User: The target is the deazaflavin-dependent nitroreductase from Actinomycetes.

Target sequence: MVLPERLARFNRVVTNRVTKPFADKLPGFGVIVHRGRKSGREFRTPLNVFRTDDGFVVALTYGPDADWVRNVRAAGEAEVITRGRKYRVRDPELVHDESRRPMPPGVRQFLGLVGVTDFLVLKRE

Starting binder: NELFGPSLPPLSEEEMDEVIARIERAIERDDMDTAAKLSNYLKHHNPETGQPVYLGVFAAYMVSFAERERRRLQ

Here is the predicted structure of the unmutated complex.
């Protein structure tokens, strides 16, 4: 019955897979840099981010009310760091899409199995 | 949605332990469809435990997806 030990083991299984060689260079991984509205403090949130023709898109696995999402939407801008490059992004757009069309087909199918239908679309400067 | 009714009854700690162990084994054998379905099942029964497990499963899946995408781009 030691659920916390099970969760710790589970986290190691995930971490071992995610920290395999070259994971940090893989497409779909990045960091969003955003600012708290009251404090002005900079925050960095690791996430899965995908390139689009004119910017980036993020599946909202914690939903559209996550703190980083609120911060980016309030500021109207943020920075995305992916594969060693930093991009300024603007005009965040919250998209609800039950067909998950903002995502690549394989990711779309996975998100369908787990019920994610909300996305944040960002335009690159 | 309304057609499926309210949230499912919570799993016991023993039941959660077993489901998580099955998810672990699915990840280790790269059976990401099973891992996704089980993590969604856990999330609906026990959302406080299931949400972080589901996010771990998604991260593991993204490694598989990104590796395939890298090979496609070469």
């Amino acid at each position: 019955m030691v659920l916390p030990e099970r969760l710790a083991r589970f986290n190691r299984v995930v971490t071992n897979r995610v920290t395999k060689p070259f994971a940090d260079k893989l497409p779909g991984f990045g960091v969003i840099v955003h600012r708290g509205r009251k404090s002005g403090r900079e925050f960095r949130t690791p996430l899965n981010v995908f390139r689009t023709d004119d910017g980036f898109v993020v599946a909202l696995t914690y939903g559209p009310d996550a703190d980083w999402v609120r911060n980016v939407r309030a500021a109207g801008e943020a920075e995305v760091i992916t594969r060693g490059r930093k991009y300024r992004v603007r005009d965040p757009e919250l998209v609800h899409d039950e067909s998950r069309r903002p995502m690549p087909p394989g990711v779309r199918q996975f998100l369908g199995l787990v019920g994610v239908t909300d996305f944040l679309v960002l335009k690159r400067e | 949605n309304e057609l499926f009714g309210p949230s499912l009854p919570p799993l016991s700690e023993e039941e959660m332990d077993e489901v998580i162990a099955r998810i672990e084994r699915a990840i280790e054998r790269d059976d990401m469809d099973t891992a996704a379905k089980l993590s969604n099942y856990l999330k609906h029964h026990n959302p406080e435990t299931g949400q972080p497990v589901y996010l771990g499963v998604f991260a593991a899946y993204m490694v598989s997806f990104a590796e395939r995408e890298r090979r496609r781009l070469q």

The structures here are computed rather than measured, so every effect on binding is a prediction.

What does Asp30→Pro do to the binder?

Reply: The modelled interaction gets much weaker. Asp30, in a binder loop, forms a salt bridge with target Arg17. Proline removes the charge and restricts the backbone, either of which could matter, but the variant has no reliable pose to inspect. The starting design remains the template.

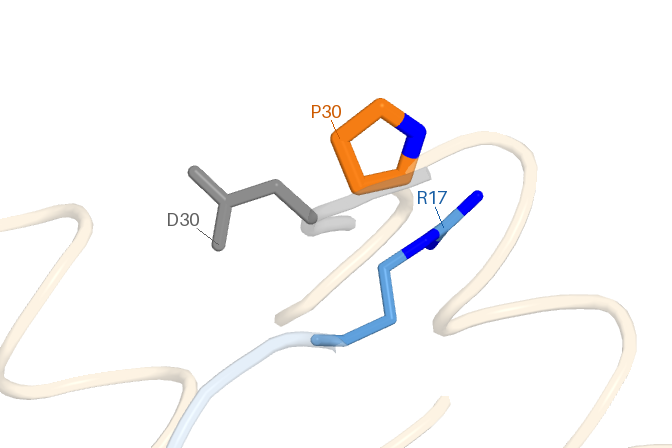
Asp30→Pro beside target Arg17, with the old side chain gray, the new one orange and the target blue. Here and below, any dashes link polar atoms that lie close in one sampled model; some don't hold up in repeat predictions, and the text doesn't count them.

User: What about Val53→Ala in helix 3?

Reply: This weakens the modelled interaction and is dropped. Val53 rests against target Phe10, and alanine may be too short to cover that ring, though the variant's placement is uncertain.

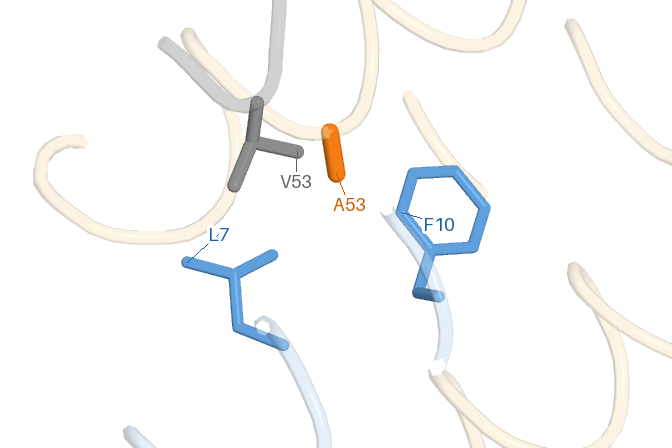
Val53→Ala near target Leu7 and Phe10.

User: And Glu24→Asp in helix 1?

Reply: The predicted interaction is weaker, so Glu24 stays. It forms salt bridges with target Arg6 and Arg9, touches Phe10 and Val13, and hydrogen-bonds to the Phe10 backbone. No dependable pose emerges with aspartate, which keeps the charge but probably lacks the reach.

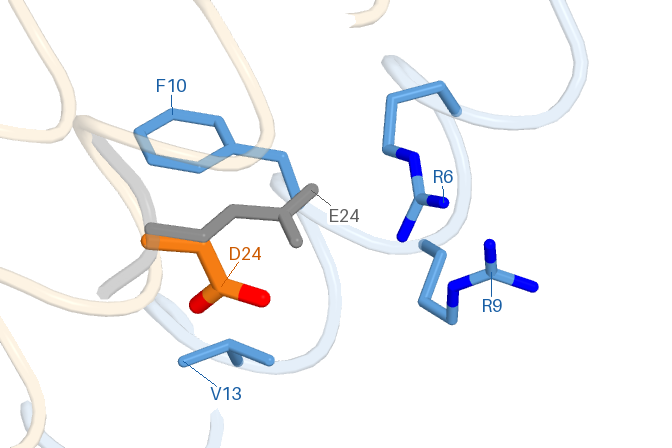
Glu24→Asp with target Arg6, Arg9, Phe10 and Val13.

User: How do Lys37→Leu and Lys43→Val fare together?

Reply: They leave the modelled interaction far weaker, and neither is kept. In binder helix 2, Lys37 has no steady target contact, while Lys43 hydrogen-bonds to the backbone of target Val114. Valine's side chain cannot do that, but with paired mutations and an uncertain pose, the cause stays open.

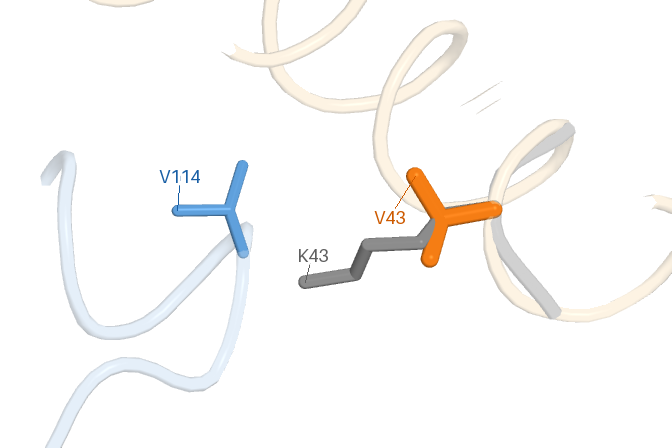
Lys43→Val near target Val114, with the variant overlaid on the earlier pose.

User: What happens with Asp17→Ala plus Ile20→Ser in helix 1?

Reply: The modelled interaction gets stronger, and this variant becomes the template. Asp17's salt bridge to target Arg6 disappears, as does Ile20's packing against Arg6 and Phe10, and neither replacement makes a steady contact.

The binder also shifts. Its Glu2 gains a hydrogen bond to target Ser39, and its Glu2 and Leu3 settle against target Phe43, while contacts such as binder Tyr54 with target Val114 are lost. The new seating may explain the gain, which cannot be assigned to either mutation alone.

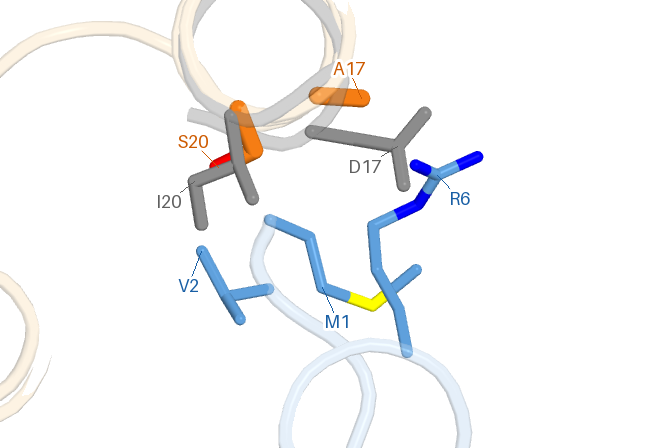
Asp17→Ala and Ile20→Ser near target Met1, Val2 and Arg6, with the old binder overlaid on the new pose.

User: On that template, what does Lys43→Met do?

Reply: It makes the predicted interaction much weaker and is discarded. Lys43 now hydrogen-bonds to the backbone and side chain of target Thr61 and lies against Tyr62. Methionine has similar length but no amino group to donate those bonds, a plausible reason why no reliable pose results.

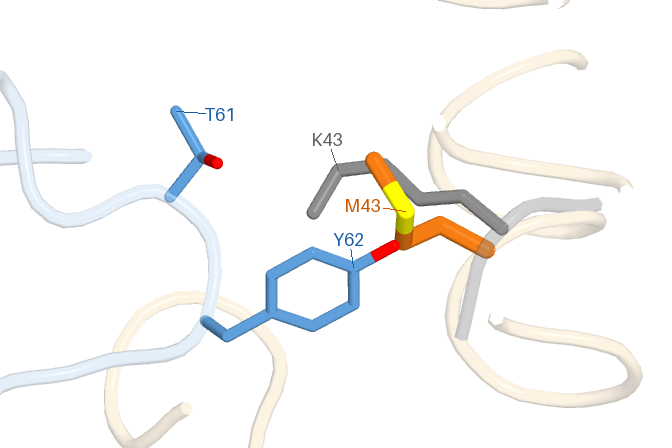
Lys43→Met by target Thr61 and Tyr62, with the variant overlaid on the earlier pose.

User: And Tyr54→Glu in helix 3?

Reply: Again the modelled interaction is far weaker, so tyrosine stays. Its ring sits against target Thr61 and Phe110. The variant cannot be placed with confidence, but a charged carboxylate probably suits this largely nonpolar patch poorly.

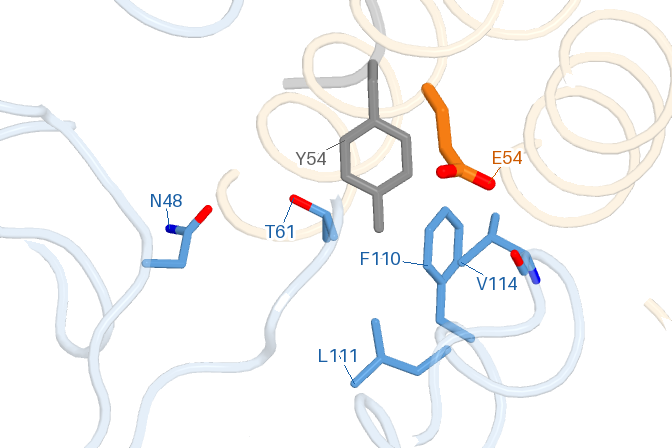
Tyr54→Glu among target Asn48, Thr61, Phe110, Leu111 and Val114.

User: What comes of Ala21→Arg in helix 1?

Reply: Predicted strength is about the same, and the template is unchanged. Ala21 only grazes target Arg6. Arginine puts a like charge near it, and binder Ala59 loses contact with target Phe29, yet neither has an evident cost.

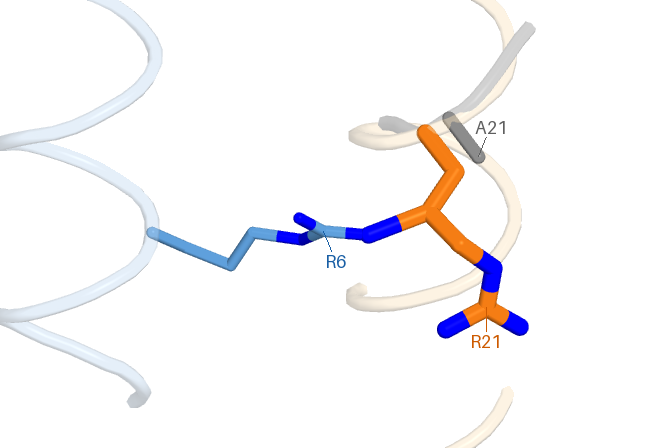
Ala21→Arg beside target Arg6.

User: How about Met16→Ile with Val57→Gly?

Reply: The modelled interaction weakens sharply, and both are dropped. Met16 in helix 1 only brushes target Met1, as Val57 in helix 3 does target Phe10 and Phe110. Such light contacts explain little, and the new pose is uncertain. Glycine may destabilize its helix, but its effect is not isolated.

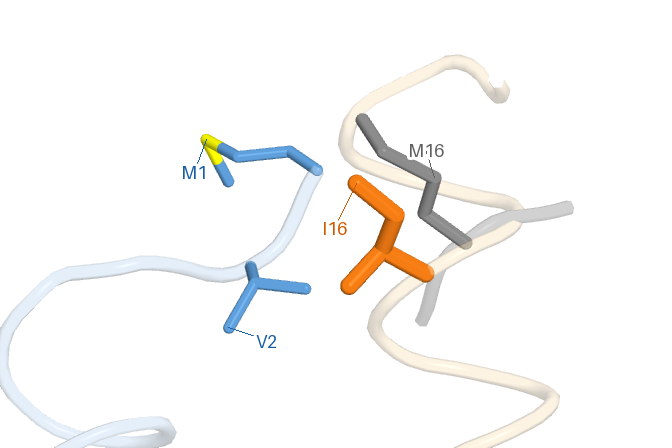
Met16→Ile near target Met1 and Val2, with the variant overlaid on the earlier pose.

User: What does Leu3→Tyr do in the binder's opening loop?

Reply: A much weaker interaction is predicted, so leucine stays. It leans on target Phe43, where the bulkier tyrosine may not fit, although there is no trustworthy pose to confirm that.

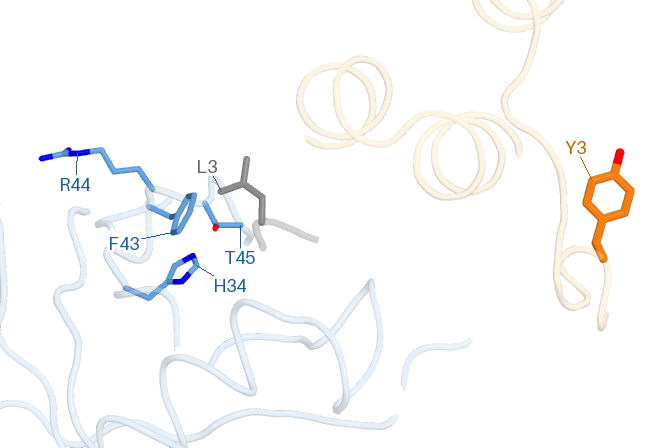
Leu3→Tyr near target His34, Phe43 and Thr45, with the variant overlaid on the earlier pose.

User: And Lys43→Gln?

Reply: The modelled interaction gets much weaker, and lysine is retained. Glutamine makes no steady contact in place of lysine's hold on target Thr61 and Tyr62. Binder His44 also loses its bond to Thr61, and binder Glu2 and Phe4 lose contacts, although binder Ser64 gains a bond to target Arg17. Polarity alone seems insufficient, so lysine's reach or charge may matter.

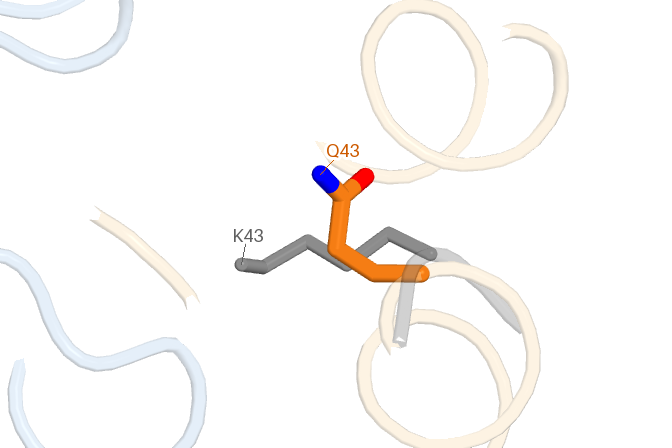
Lys43→Gln with the old binder overlaid on the new pose and no target residue close enough to draw.

User: What about Tyr61→Met in helix 3?

Reply: It weakens the predicted interaction and is not kept. Tyrosine covers target Phe110 and Leu113, whereas methionine reaches only Phe110. A new contact between binder Thr49 and target Leu7 apparently does not make up for the broad ring.

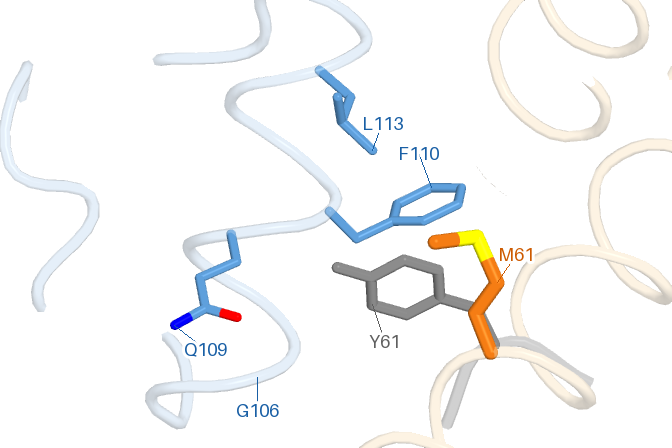
Tyr61→Met with target Gly106, Gln109, Phe110 and Leu113.

User: And Phe65→Leu, a turn further along?

Reply: The modelled interaction strengthens, and Leu65 joins the template. Both side chains lie against target Gly106 and Gln109, while binder Glu2 loses its bond to target Ser39. The contacts do not explain this gain.

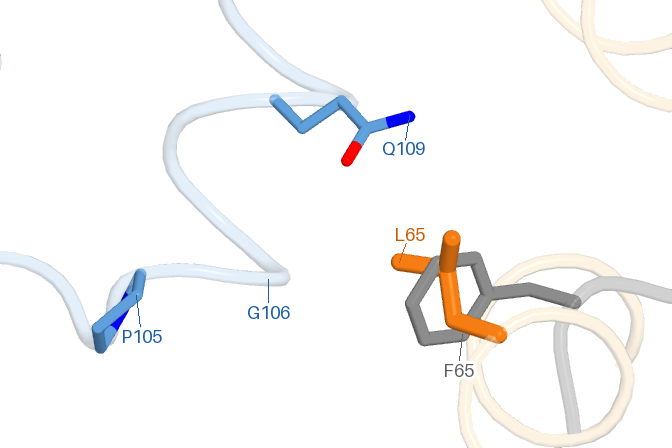
Phe65→Leu beside target Pro105, Gly106 and Gln109.

User: With Leu65 present, how does Lys43→Met fare?

Reply: The interaction is predicted to weaken, so Lys43 stays. Methionine preserves the packing and backbone hydrogen bond with target Tyr62 but loses the bonds to Thr61, and binder Gln51 lets go of Tyr62. New packing by binder Glu2 and Val63 does not appear to compensate.

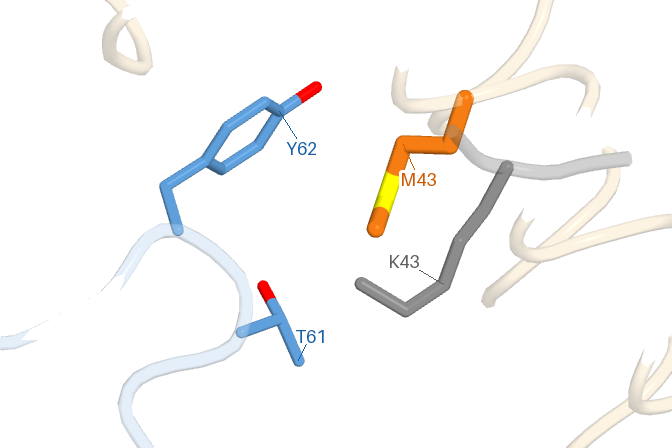
Lys43→Met beside target Thr61 and Tyr62.

User: What does Ser20→Ile, restoring the original residue, do?

Reply: It gives a stronger modelled interaction and is carried forward. Serine hardly reaches target Phe10, while isoleucine nestles against Arg6, Leu7 and Phe10, probably burying more nonpolar surface. Binder Leu3 also gains a backbone-to-backbone bond with target Trp68, and binder Glu24 regains its bond to the Phe10 backbone. This suggests the earlier paired gain did not depend on serine.

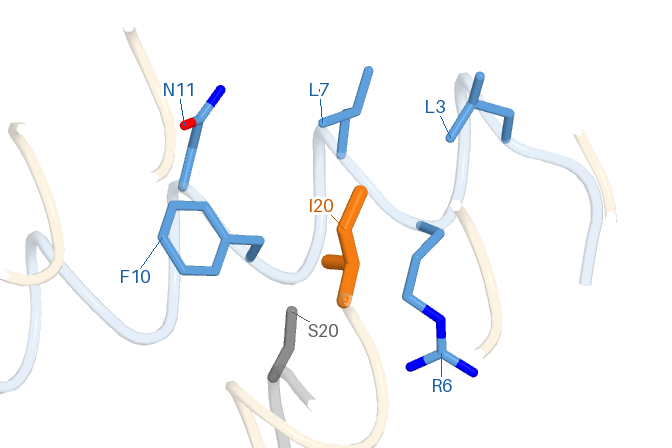
Ser20→Ile among target Leu3, Arg6, Leu7 and Phe10.

User: What about Asn1→Gln at the binder's tip?

Reply: The modelled interaction holds about level, and Asn1 stays. Its backbone hydrogen bond to target Asp67 gives way to glutamine packing against target Phe43, perhaps an even trade.

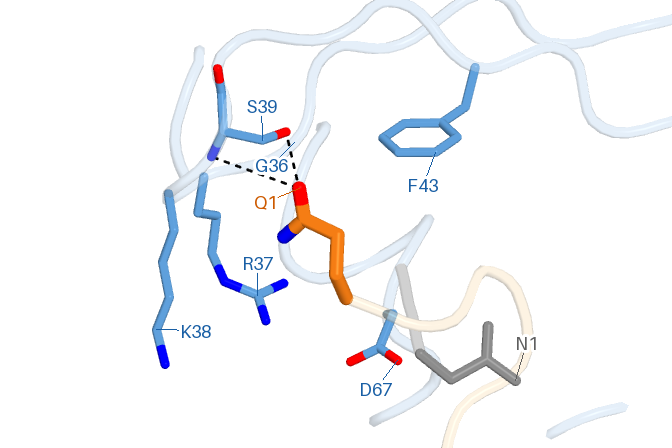
Asn1→Gln near target Ser39, Phe43 and Asp67.

User: And Leu3→Gly in the same loop?

Reply: Predicted strength hardly changes, so the template stands. Glycine gives up the contact with target Phe43 but keeps the backbone bond to Trp68. Given the tyrosine result, this position seems to tolerate losing bulk better than gaining it.

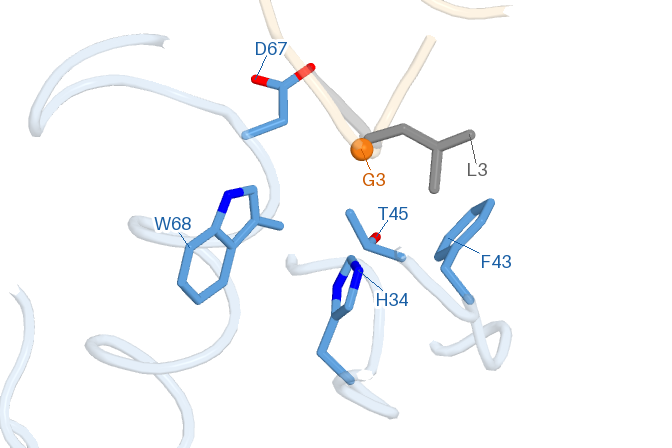
Leu3→Gly near target Phe43, Asp67 and Trp68.

User: With Ile20 back, what does Lys43→Met do?

Reply: The modelled interaction becomes far weaker, and the mutation is dropped. Methionine touches target Thr61 and Tyr62, and its backbone bonds to Tyr62, but lysine's hydrogen bonds to Thr61 are gone. Binder Pro47 and Gln51 also lose Tyr62. Packing appears to be a poor substitute for this polar network.

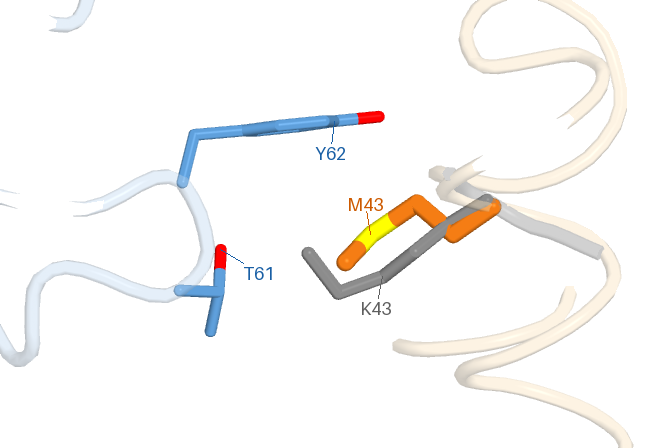
Lys43→Met against target Thr61 and Tyr62.

User: How do Ile20→Leu and Glu28→Asp in helix 1 fare?

Reply: Together they leave the predicted interaction much as it is, and neither is adopted. Leucine keeps isoleucine's contacts with target Arg6, Leu7 and Phe10. Asp28 loses glutamate's salt bridge to target Arg9 and only skims Val13 and Arg17, while binder Glu67 loses its bridge to Arg17. The mutations could each be neutral or could offset one another.

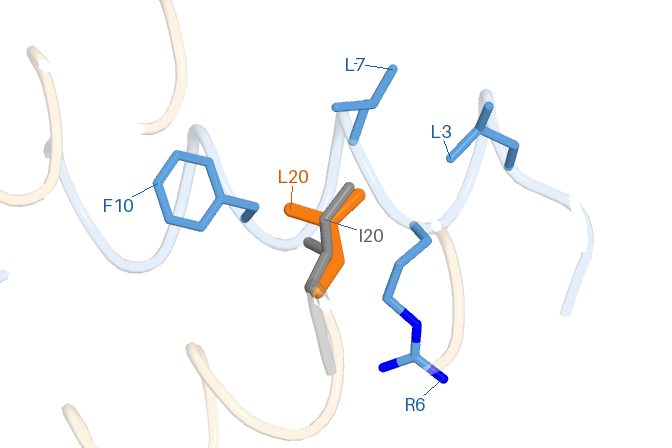
Ile20→Leu among target Leu3, Arg6, Leu7 and Phe10.

User: Which design comes out best overall?

Reply: The template carrying Asp17→Ala and Phe65→Leu, with Ile20 restored. Its modelled interaction is much stronger than the starting design's, and its interface is predicted with confidence.

Final binder: NELFGPSLPPLSEEEMAEVIARIERAIERDDMDTAAKLSNYLKHHNPETGQPVYLGVFAAYMVSLAERERRRLQ

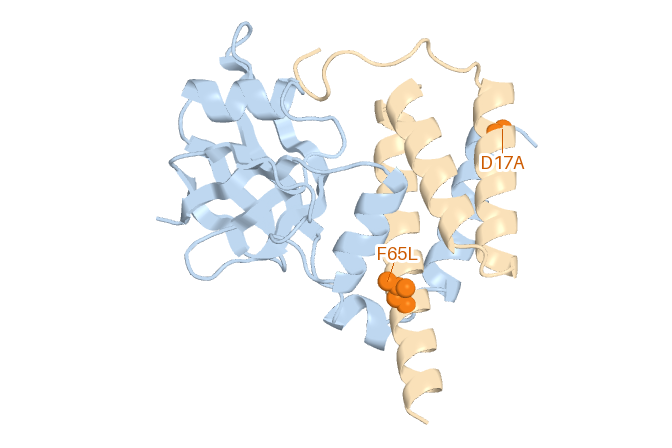
The final complex, with the target pale blue, the binder pale orange and side chains that differ from the start as orange spheres.

User: What does this target want from a binder?

Reply: The predictions favor nonpolar cover for target Phe10, from binder Val53 and an isoleucine, or possibly leucine, at position 20. Around target Phe110 they favor the binder's Tyr54 and Tyr61 rings, with leucine preferred over phenylalanine at nearby position 65.

They also favor specific polar partners on the binder: Lys43 for target Thr61 and Tyr62, the full reach of Glu24 for target Arg6 and Arg9, and Asp30 for target Arg17. Binder Ala17 belongs to the best design, though its effect is never tested alone.

Binder positions 1 and 21 tolerate the mutations tried, and position 3 accepts glycine. The predictions argue against replacing Lys43, shortening Glu24 or Val53, or using tyrosine at 3, serine at 20, proline at 30, glutamate at 54 or methionine at 61. They also disfavor Ile16 combined with Gly57.